# Shaping a nanobody against a putative transcriptional regulator

The surface this nanobody covers is a short loop, the helices flanking it and the nearby C-terminal end of a putative transcriptional regulator from Hyphomicrobiales.

Target: MADHDWEADPRPFSECLKAWVAERGWTRNQAAAELRVPRSTYDKWCDGGKCDREASLRRLMTLIDRAGP

Starting nanobody: EVQLLESGGGLVQPGGSLRLSCAASGRTSSIYKIGWFRQAPGKGREFVATIRWDGDNTYYGDSVKGRFTISRDNSKNTAYLQMNSLRAEDTAVYYCAALVNPRYLIRKDKHYAYWGQGTQVTVSS

Backbone model:
């Protein structure tokens, strides 16, 4: 959803991340590449593992949504 | 620039099938995904399906999942929409569109940069 505020979304990060990726139609490989992280790190985040960069990634996801046409 | 041209529309009976084609020309290397949208009279434009131009990843709208199949043949610079088990509700003008920016939303028509002129599909007994 364009203009969504991922920083304010109360869902767990894994759910927000998967939703954000699904809106772009990315595979897990594509998502890892776009976020510039190893595939295994991305998989861990999708599966509910701890992400020390959650706040900054939620902000990045929001900014990318707002950079649309 | 990219040019897109749809073909294959027509009149079919309910339960029938049609295959739409979307021929791409111009700077086709810039295409990330090809999508299909449709617009019925008096309605907004609805996402139908999209496919990665250089891969096999496909995504479908809920109303067509299981009945429609999107495919591509890049040797012909062409994407296809196979429509099976057609219903009266599938009557619409069908458009193909090109998504260039991989960060843009696949279901948002305004995020697709290039559009064909549309082809009419009519499902009537």
């Amino acid at each position: 959803m364009a203009d969504h505020d991922w920083e304010a979304d109360p869902r767990p990060f894994s759910e927000c991340l998967k939703a954000w990726v699904a809106e772009r139609g990315w595979t897990r490989n594509q998502a890892a590449a776009e976020l510039r992280v190893p595939r295994s790190t991305y998989d861990k985040w999708c599966d509910g593992g701890k992400c020390d960069r959650e706040a900054s990634l939620r902000r990045l996801m929001t900014l990318i949504d707002r950079a649309g046409p | 620039e990219v040019q897109l041209l749809e073909s294959g529309g027509g009149l079919v009976q309910p339960g029938g099938s049609l295959r739409l084609s979307c021929a791409a020309s111009g700077r086709t290397s810039s295409i990330y995904k090809i999508g299909w949208f449709r617009q019925a009279p008096g309605k907004g434009r609805e996402f139908v399906a999209t496919i990665r131009w250089d891969g096999d990843n496909t995504y479908y709208g809920d109303s067509v999942k299981g009945r429609f199949t999107i495919s591509r043949d890049n040797s012909k610079n062409t994407a296809y929409l196979q429509m099976n088990s057609l219903r009266a509700e599938d009557t619409a003008v069908y458009y193909c569109a090109a998504l260039v920016n991989p960060r843009y939303l696949i279901r948002k028509d305004k995020h697709y940069a290039y559009w064909g002129q549309g082809t009419q599909v009519t499902v009537s007994s």

All structures and binding outcomes here are computed, not measured. Numbering is sequential along each chain, and residues belong to the binder unless marked as the target's. Each variant is built on the incumbent, the best design so far, and compared with it.

## Variant 1

Problem: Lys33 in CDR1 hydrogen-bonds to the backbone of target Gly25, and Tyr104 in CDR3 rests against target Gly68 and Pro69. Would you expect serine in place of Lys33 and isoleucine in place of Tyr104 to help engagement?

Solution: No, they should hinder it greatly. No reliable pose emerges, so neither mutation can be singled out.

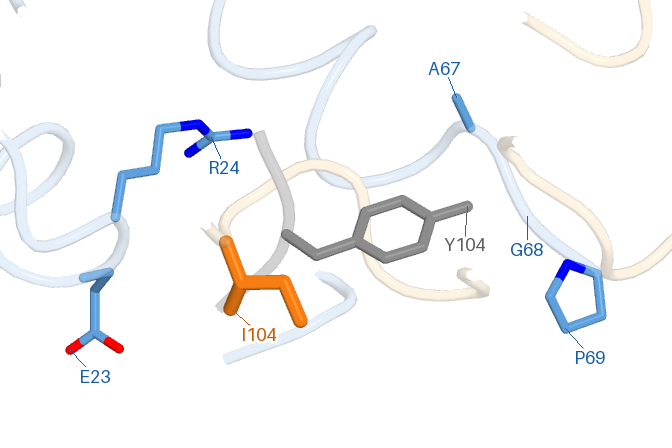
Isoleucine (orange) in place of Tyr104 (gray), with target Gly68 and Pro69 (blue). Dashes in these pictures mark polar contacts in a single prediction; some don't hold up in repeat predictions, and the text doesn't count them.

## Variant 2

Problem: In CDR3, Ile106 makes a backbone-to-backbone hydrogen bond with target Glu23 and lies against target Arg24 and Gly25, while Lys110 grazes target Pro69. How does affinity compare with serine in place of Ile106 and histidine in place of Lys110?

Solution: Predicted affinity falls far short of the incumbent's. The pose is uncertain, but serine may be too small and polar to replace isoleucine's packing.

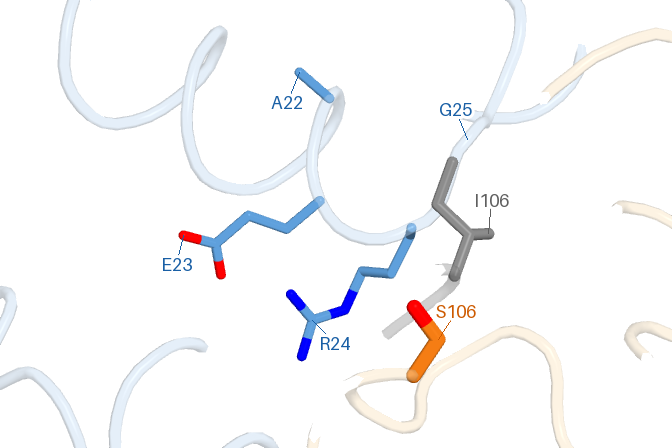
Serine in place of Ile106, with target Glu23, Arg24 and Gly25.

## Variant 3

Problem: Tyr59 in CDR2 touches target Gly25, as Ile106 does, and hydrogen-bonds to its backbone. What happens to complex formation with asparagine in place of Tyr59 and phenylalanine in place of Ile106?

Solution: It is predicted to be strongly disfavoured, with no dependable pose. Both mutations may disturb the fit around that glycine.

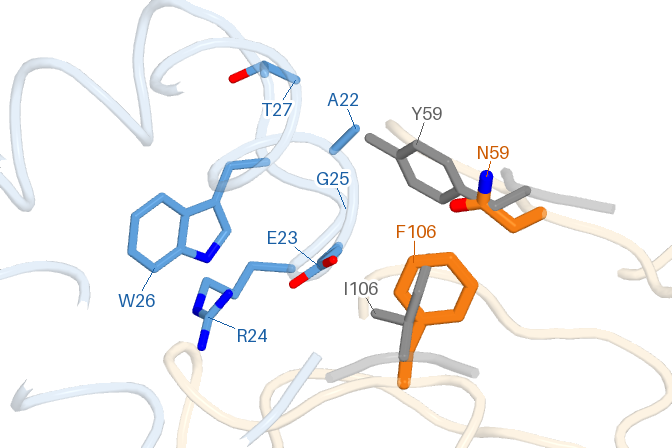
Asparagine in place of Tyr59 and phenylalanine in place of Ile106, with target Ala22 through Thr27.

## Variant 4

Problem: Lys108 has no lasting target contact, and Lys110 only brushes target Pro69. Would isoleucine in place of Lys108 and valine in place of Lys110 leave binding unaffected?

Solution: No, predicted binding drops sharply, and the pose becomes uncertain. The old contacts do not explain this.

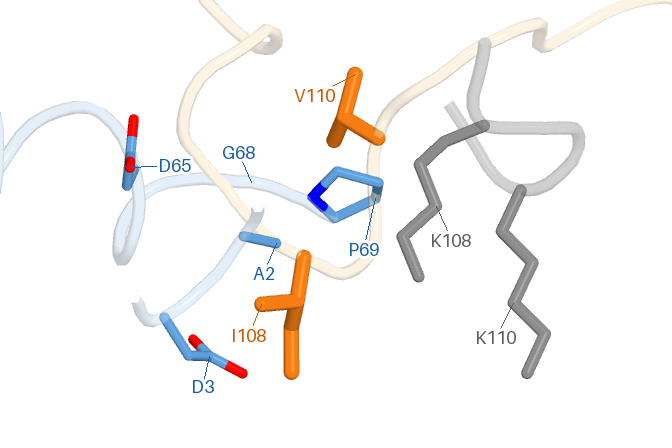
Isoleucine in place of Lys108 and valine in place of Lys110, overlaid on the earlier pose, with target Asp65 and Pro69.

## Variant 5

Problem: Leu105 lies against target Ala2, Glu23 and Arg24, beside Ile106 on the target loop. Should histidine in place of Leu105 and tyrosine in place of Ile106 help engagement?

Solution: No, they are expected to hinder it severely. No convincing pose appears; two rings may crowd a space that suits aliphatic chains.

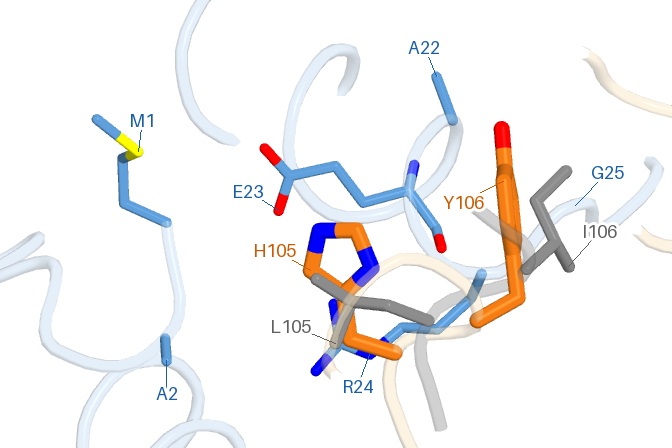
Histidine in place of Leu105 and tyrosine in place of Ile106, with target Ala2, Glu23 and Arg24.

## Variant 6

Problem: The backbone of Pro102 hydrogen-bonds to target Trp26, and His111 leans on target Pro69. How does affinity compare with methionine in place of Pro102 and valine in place of His111?

Solution: Computed affinity falls well below the incumbent's. Lost histidine packing could contribute, but the pose is too uncertain to tell.

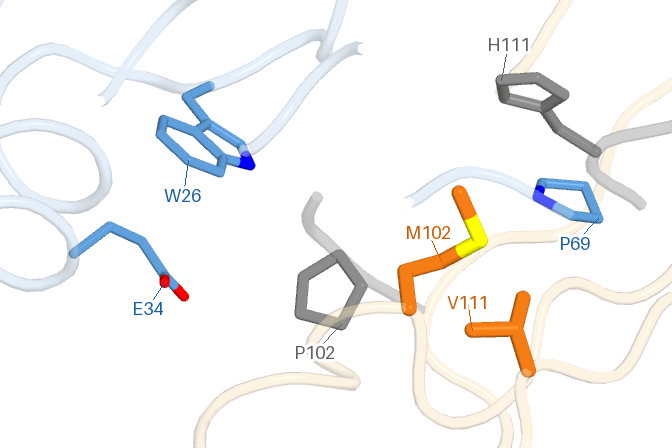
Methionine in place of Pro102 and valine in place of His111, overlaid on the earlier pose, with target Trp26, Glu34 and Pro69.

## Variant 7

Problem: Tyr104 covers the target's C-terminus, and Leu105 meets target Ala2, Glu23 and Arg24. What do isoleucine in place of Tyr104 and tyrosine in place of Leu105 do to complex formation?

Solution: It is predicted to be heavily disfavoured, without a settled pose. This second loss with Ile104 suggests that the original ring matters, though neither variant isolates it.

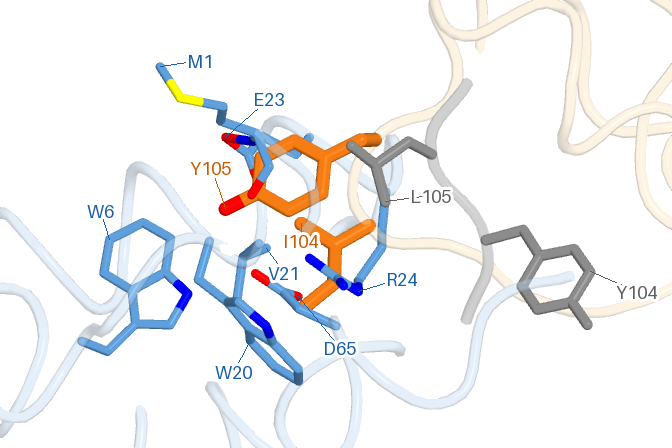
Isoleucine in place of Tyr104 and tyrosine in place of Leu105, overlaid on the earlier pose, with target Glu23, Arg24 and Asp65.

## Variant 8

Problem: Arg52 grazes target Gln30. Arg103 touches target Trp26 and Ile64, forms a salt bridge with target Glu34 and bonds through its backbone to target Arg24. Would asparagine in place of Arg52 and isoleucine in place of Arg103 leave binding unaffected?

Solution: Yes, predicted binding is essentially unaffected, and the incumbent stays. Asn52 makes only faint contacts. Ile103 keeps the packing and backbone bond, suggesting that the salt bridge is dispensable.

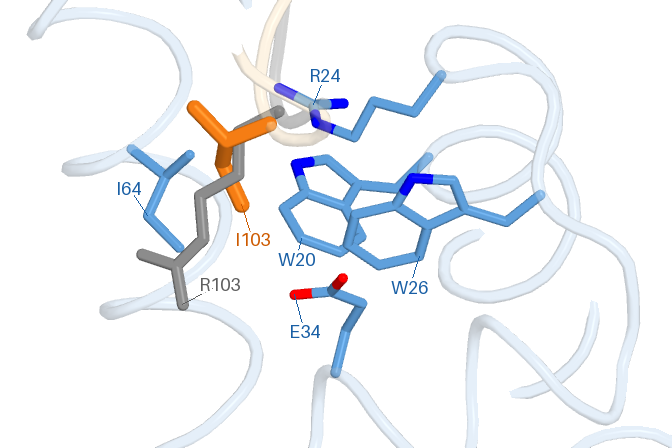
Isoleucine in place of Arg103, with target Trp26, Glu34 and Ile64.

## Variant 9

Problem: Lys33 and Ile106 both contact target Gly25. Would you expect leucine in place of each to help engagement?

Solution: No, it should hinder engagement greatly. Leu33 has no stable contact, and Leu106 keeps its backbone bond but shifts its packing from target Gly25 to Glu23. New bonds from Tyr32 and Arg52 to the target backbone apparently cannot compensate.

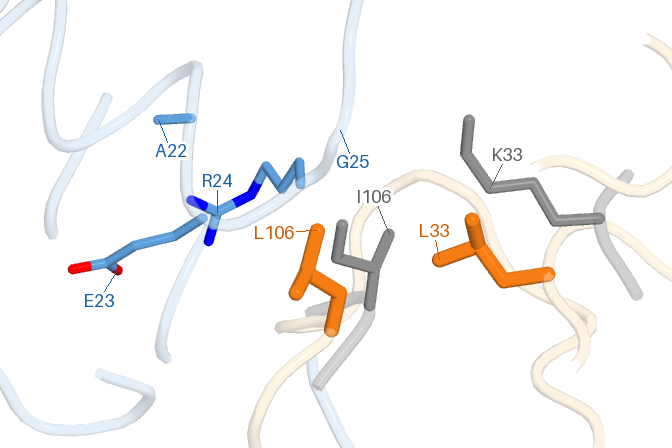
Leucine in place of both Lys33 and Ile106, with target Ala22 through Gly25.

## Variant 10

Problem: Tyr59 and Ile106 both sit against target Gly25. How does affinity compare with proline in place of Tyr59 and phenylalanine in place of Ile106?

Solution: Modelled affinity falls far short, with no trustworthy pose. Proline cannot supply tyrosine's hydrogen bond, and phenylalanine may be too bulky.

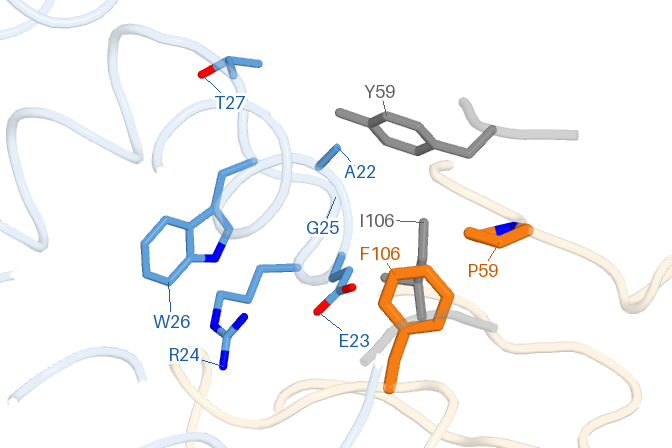
Proline in place of Tyr59 and phenylalanine in place of Ile106, with target Ala22 through Thr27.

## Variant 11

Problem: Asn57 skims target Thr27, and Leu105 meets target Ala2, Glu23 and Arg24. What happens to complex formation with isoleucine in place of Asn57 and lysine in place of Leu105?

Solution: It is predicted to be favoured, and both mutations enter the incumbent. Ile57 settles against target Thr27, while Lys105 forms salt bridges with target Glu23 and Asp65. Added packing, complementary charge or both may account for the gain.

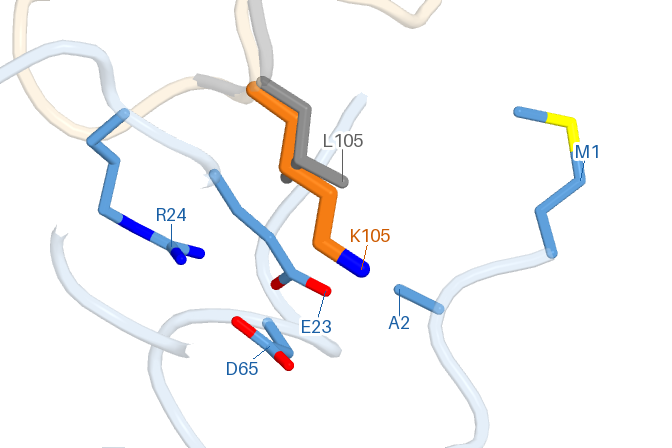
Lysine in place of Leu105, with target Glu23 and Asp65.

## Variant 12

Problem: Arg52 brushes target Gln30, and Pro102 bonds through its backbone to target Trp26. Would glutamine in place of Arg52 and arginine in place of Pro102 leave binding unaffected?

Solution: No, predicted binding rises, and both mutations carry forward. Gln52 hydrogen-bonds to target Gln30, and Arg102 keeps the backbone bond, although Arg103 loses its packing against target Trp26. The paired amides plausibly help, but their effect is not isolated.

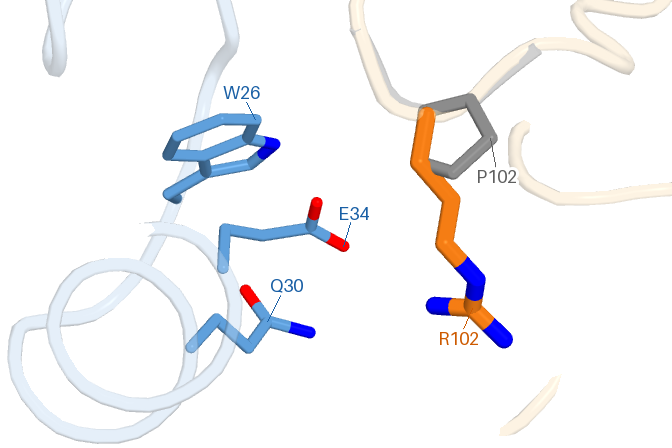
Arginine in place of Pro102, with target Trp26, Gln30 and Glu34.

## Variant 13

Problem: Lys33 bonds to target Gly25, while the Arg103 side chain pairs with target Glu34 and touches target Ile64. Should arginine in place of Lys33 and phenylalanine in place of Arg103 help engagement?

Solution: Yes, they are expected to help, and both join the incumbent. Arg33 keeps the glycine bond, Phe103 nestles against target Trp26, Glu34 and Ile64, and Tyr32 gains a bond to the backbone of target Arg24. A ring may fill this largely nonpolar patch better, though Arg33 could share the credit.

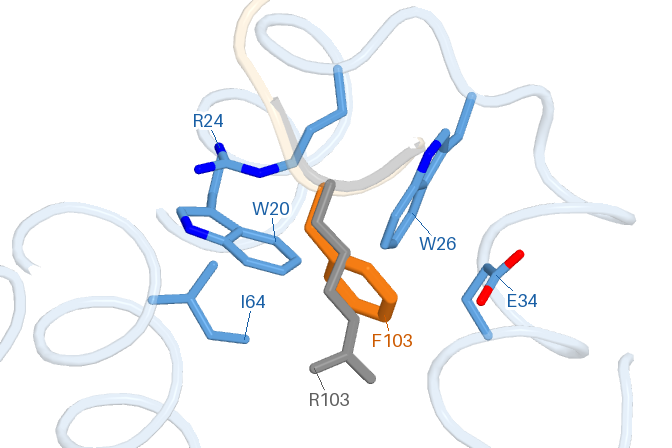
Phenylalanine in place of Arg103, with target Trp26, Glu34 and Ile64.

## Variant 14

Problem: Phe103 covers target Trp26, Glu34 and Ile64, while Arg107 scarcely reaches target Ala22. How does affinity compare with asparagine in place of Phe103 and tryptophan in place of Arg107?

Solution: Predicted affinity falls far below the incumbent's. Asn103 packs against only target Ile64, and Arg102 loses a salt bridge it makes to target Glu34 in the incumbent. These losses probably outweigh Trp107's new contacts with target Ala22 and Glu23.

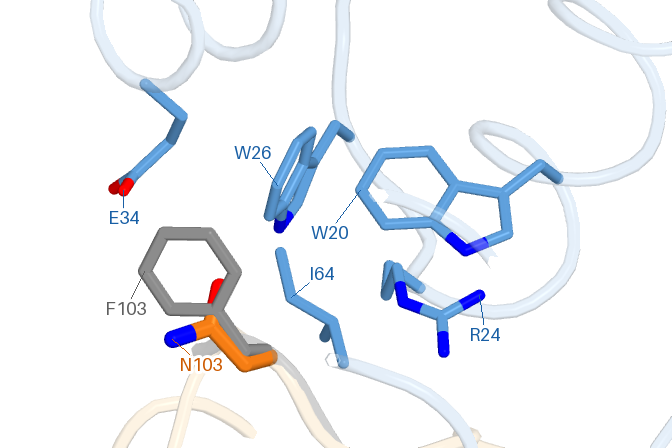
Asparagine in place of Phe103, with target Trp26, Glu34 and Ile64.

## Variant 15

Problem: Tyr59 rests on target Gly25, and Arg107 grazes target Ala22. What do valine in place of Tyr59 and lysine in place of Arg107 do to complex formation?

Solution: They are predicted to leave it about the same, and neither is kept. Neither new residue holds a target contact, suggesting that these positions contribute little in this incumbent.

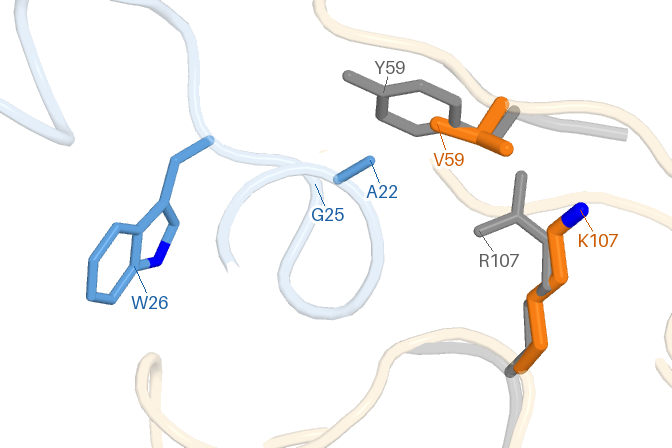
Valine in place of Tyr59 and lysine in place of Arg107, with target Ala22, Gly25 and Trp26.

## Variant 16

Problem: Phe103 touches target Trp26, Glu34 and Ile64, and Ile106 covers target Arg24 and Gly25. Would leucine in place of Phe103 and threonine in place of Ile106 leave binding unaffected?

Solution: No, computed binding drops steeply. Both backbone bonds survive, but Leu103 loses target Glu34 and Thr106 loses target Gly25, pointing to poorer side-chain fit.

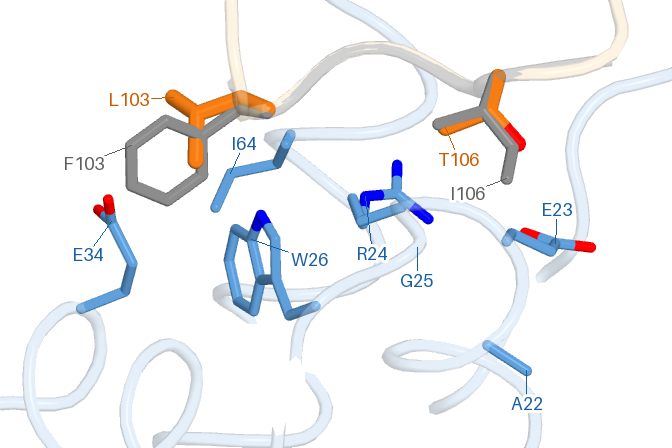
Leucine in place of Phe103 and threonine in place of Ile106, with target Gly25, Trp26, Glu34 and Ile64.

## Variant 17

Problem: Tyr32 bonds to the backbone of target Arg24, and Ile106 lies over target Arg24 and Gly25. Would you expect histidine in place of Tyr32 and threonine in place of Ile106 to help engagement?

Solution: No, they should hinder it severely. His32 loses the bond, and Thr106 again misses the glycine. Extra hydrogen bonds from Thr106, Gln52 and Tyr59 to the target backbone seem poor substitutes.

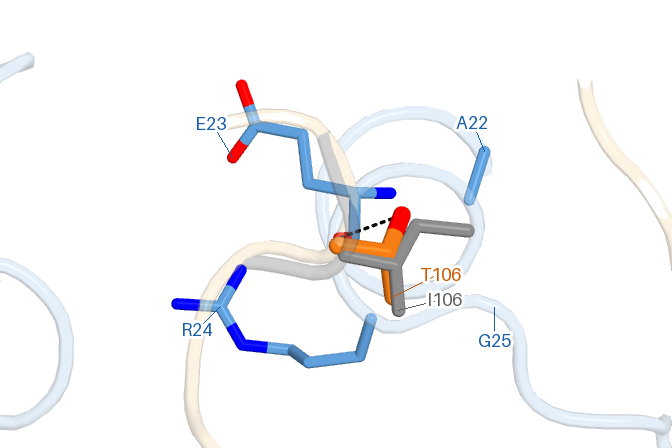
Threonine in place of Ile106, with target Ala22 through Gly25.

## Variant 18

Problem: Arg102 bonds to target Trp26 and pairs with target Glu34, while Ile106 contacts target Glu23 through Gly25. How does affinity compare with lysine in place of Arg102 and histidine in place of Ile106?

Solution: Predicted affinity falls short of the incumbent's. Both residues keep the old contacts, and His106 adds a bond to the backbone of target Ala22. Tyr32 loses its bond to target Arg24, but the contacts do not clearly explain the decline.

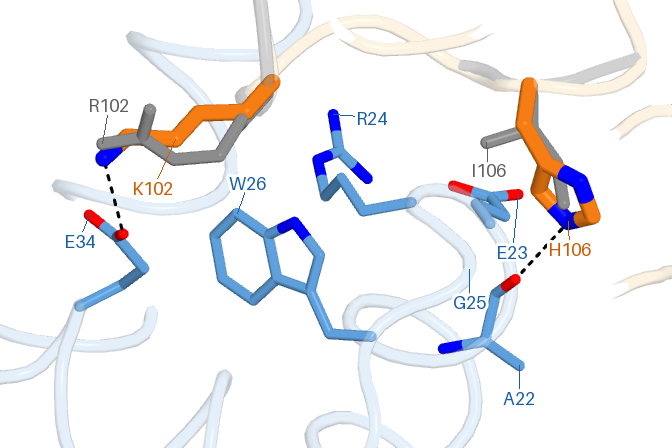
Lysine in place of Arg102 and histidine in place of Ile106, with target Ala22 through Trp26 and Glu34.

## What this target wants

The best design is variant 13, predicted to bind far better than the start. It carries Arg33, Gln52, Ile57, Arg102, Phe103 and Lys105.

Final nanobody: EVQLLESGGGLVQPGGSLRLSCAASGRTSSIYRIGWFRQAPGKGREFVATIQWDGDITYYGDSVKGRFTISRDNSKNTAYLQMNSLRAEDTAVYYCAALVNRFYKIRKDKHYAYWGQGTQVTVSS

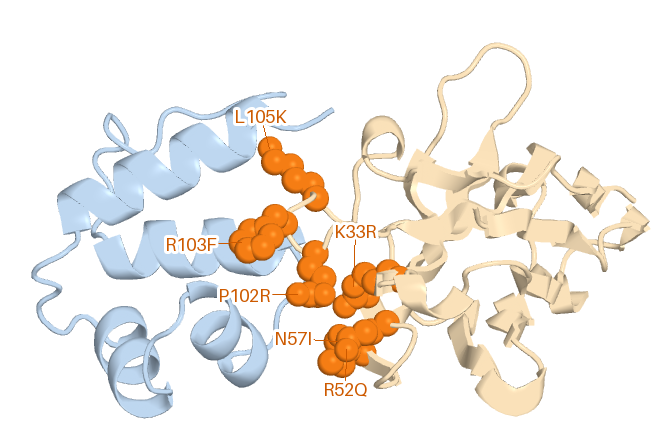
The final complex, with the target pale blue, the binder pale orange and the mutated side chains as orange spheres.

The predictions favour a CDR3 whose backbone at 102, 103 and 106 hydrogen-bonds to target Trp26, Arg24 and Glu23, respectively. Its preferred side chains are arginine at 102 near target Glu34, phenylalanine at 103 against target Trp26 and Ile64, lysine at 105 between target Glu23 and Asp65, and isoleucine at 106 over target Arg24 and Gly25. Tyr104 and His111 cover the target's C-terminus.

Around this core, the predictions favour hydrogen-bond donors at 32 and 33 facing the target backbone, glutamine at 52 for target Gln30, and a nonpolar side chain at 57 for target Thr27.

They argue against replacing Ile106, since every variant that does so loses ground, and more tentatively against removing the ring at 104 or putting a small polar residue at 103. Because all mutations come in pairs, each single-position preference remains an inference.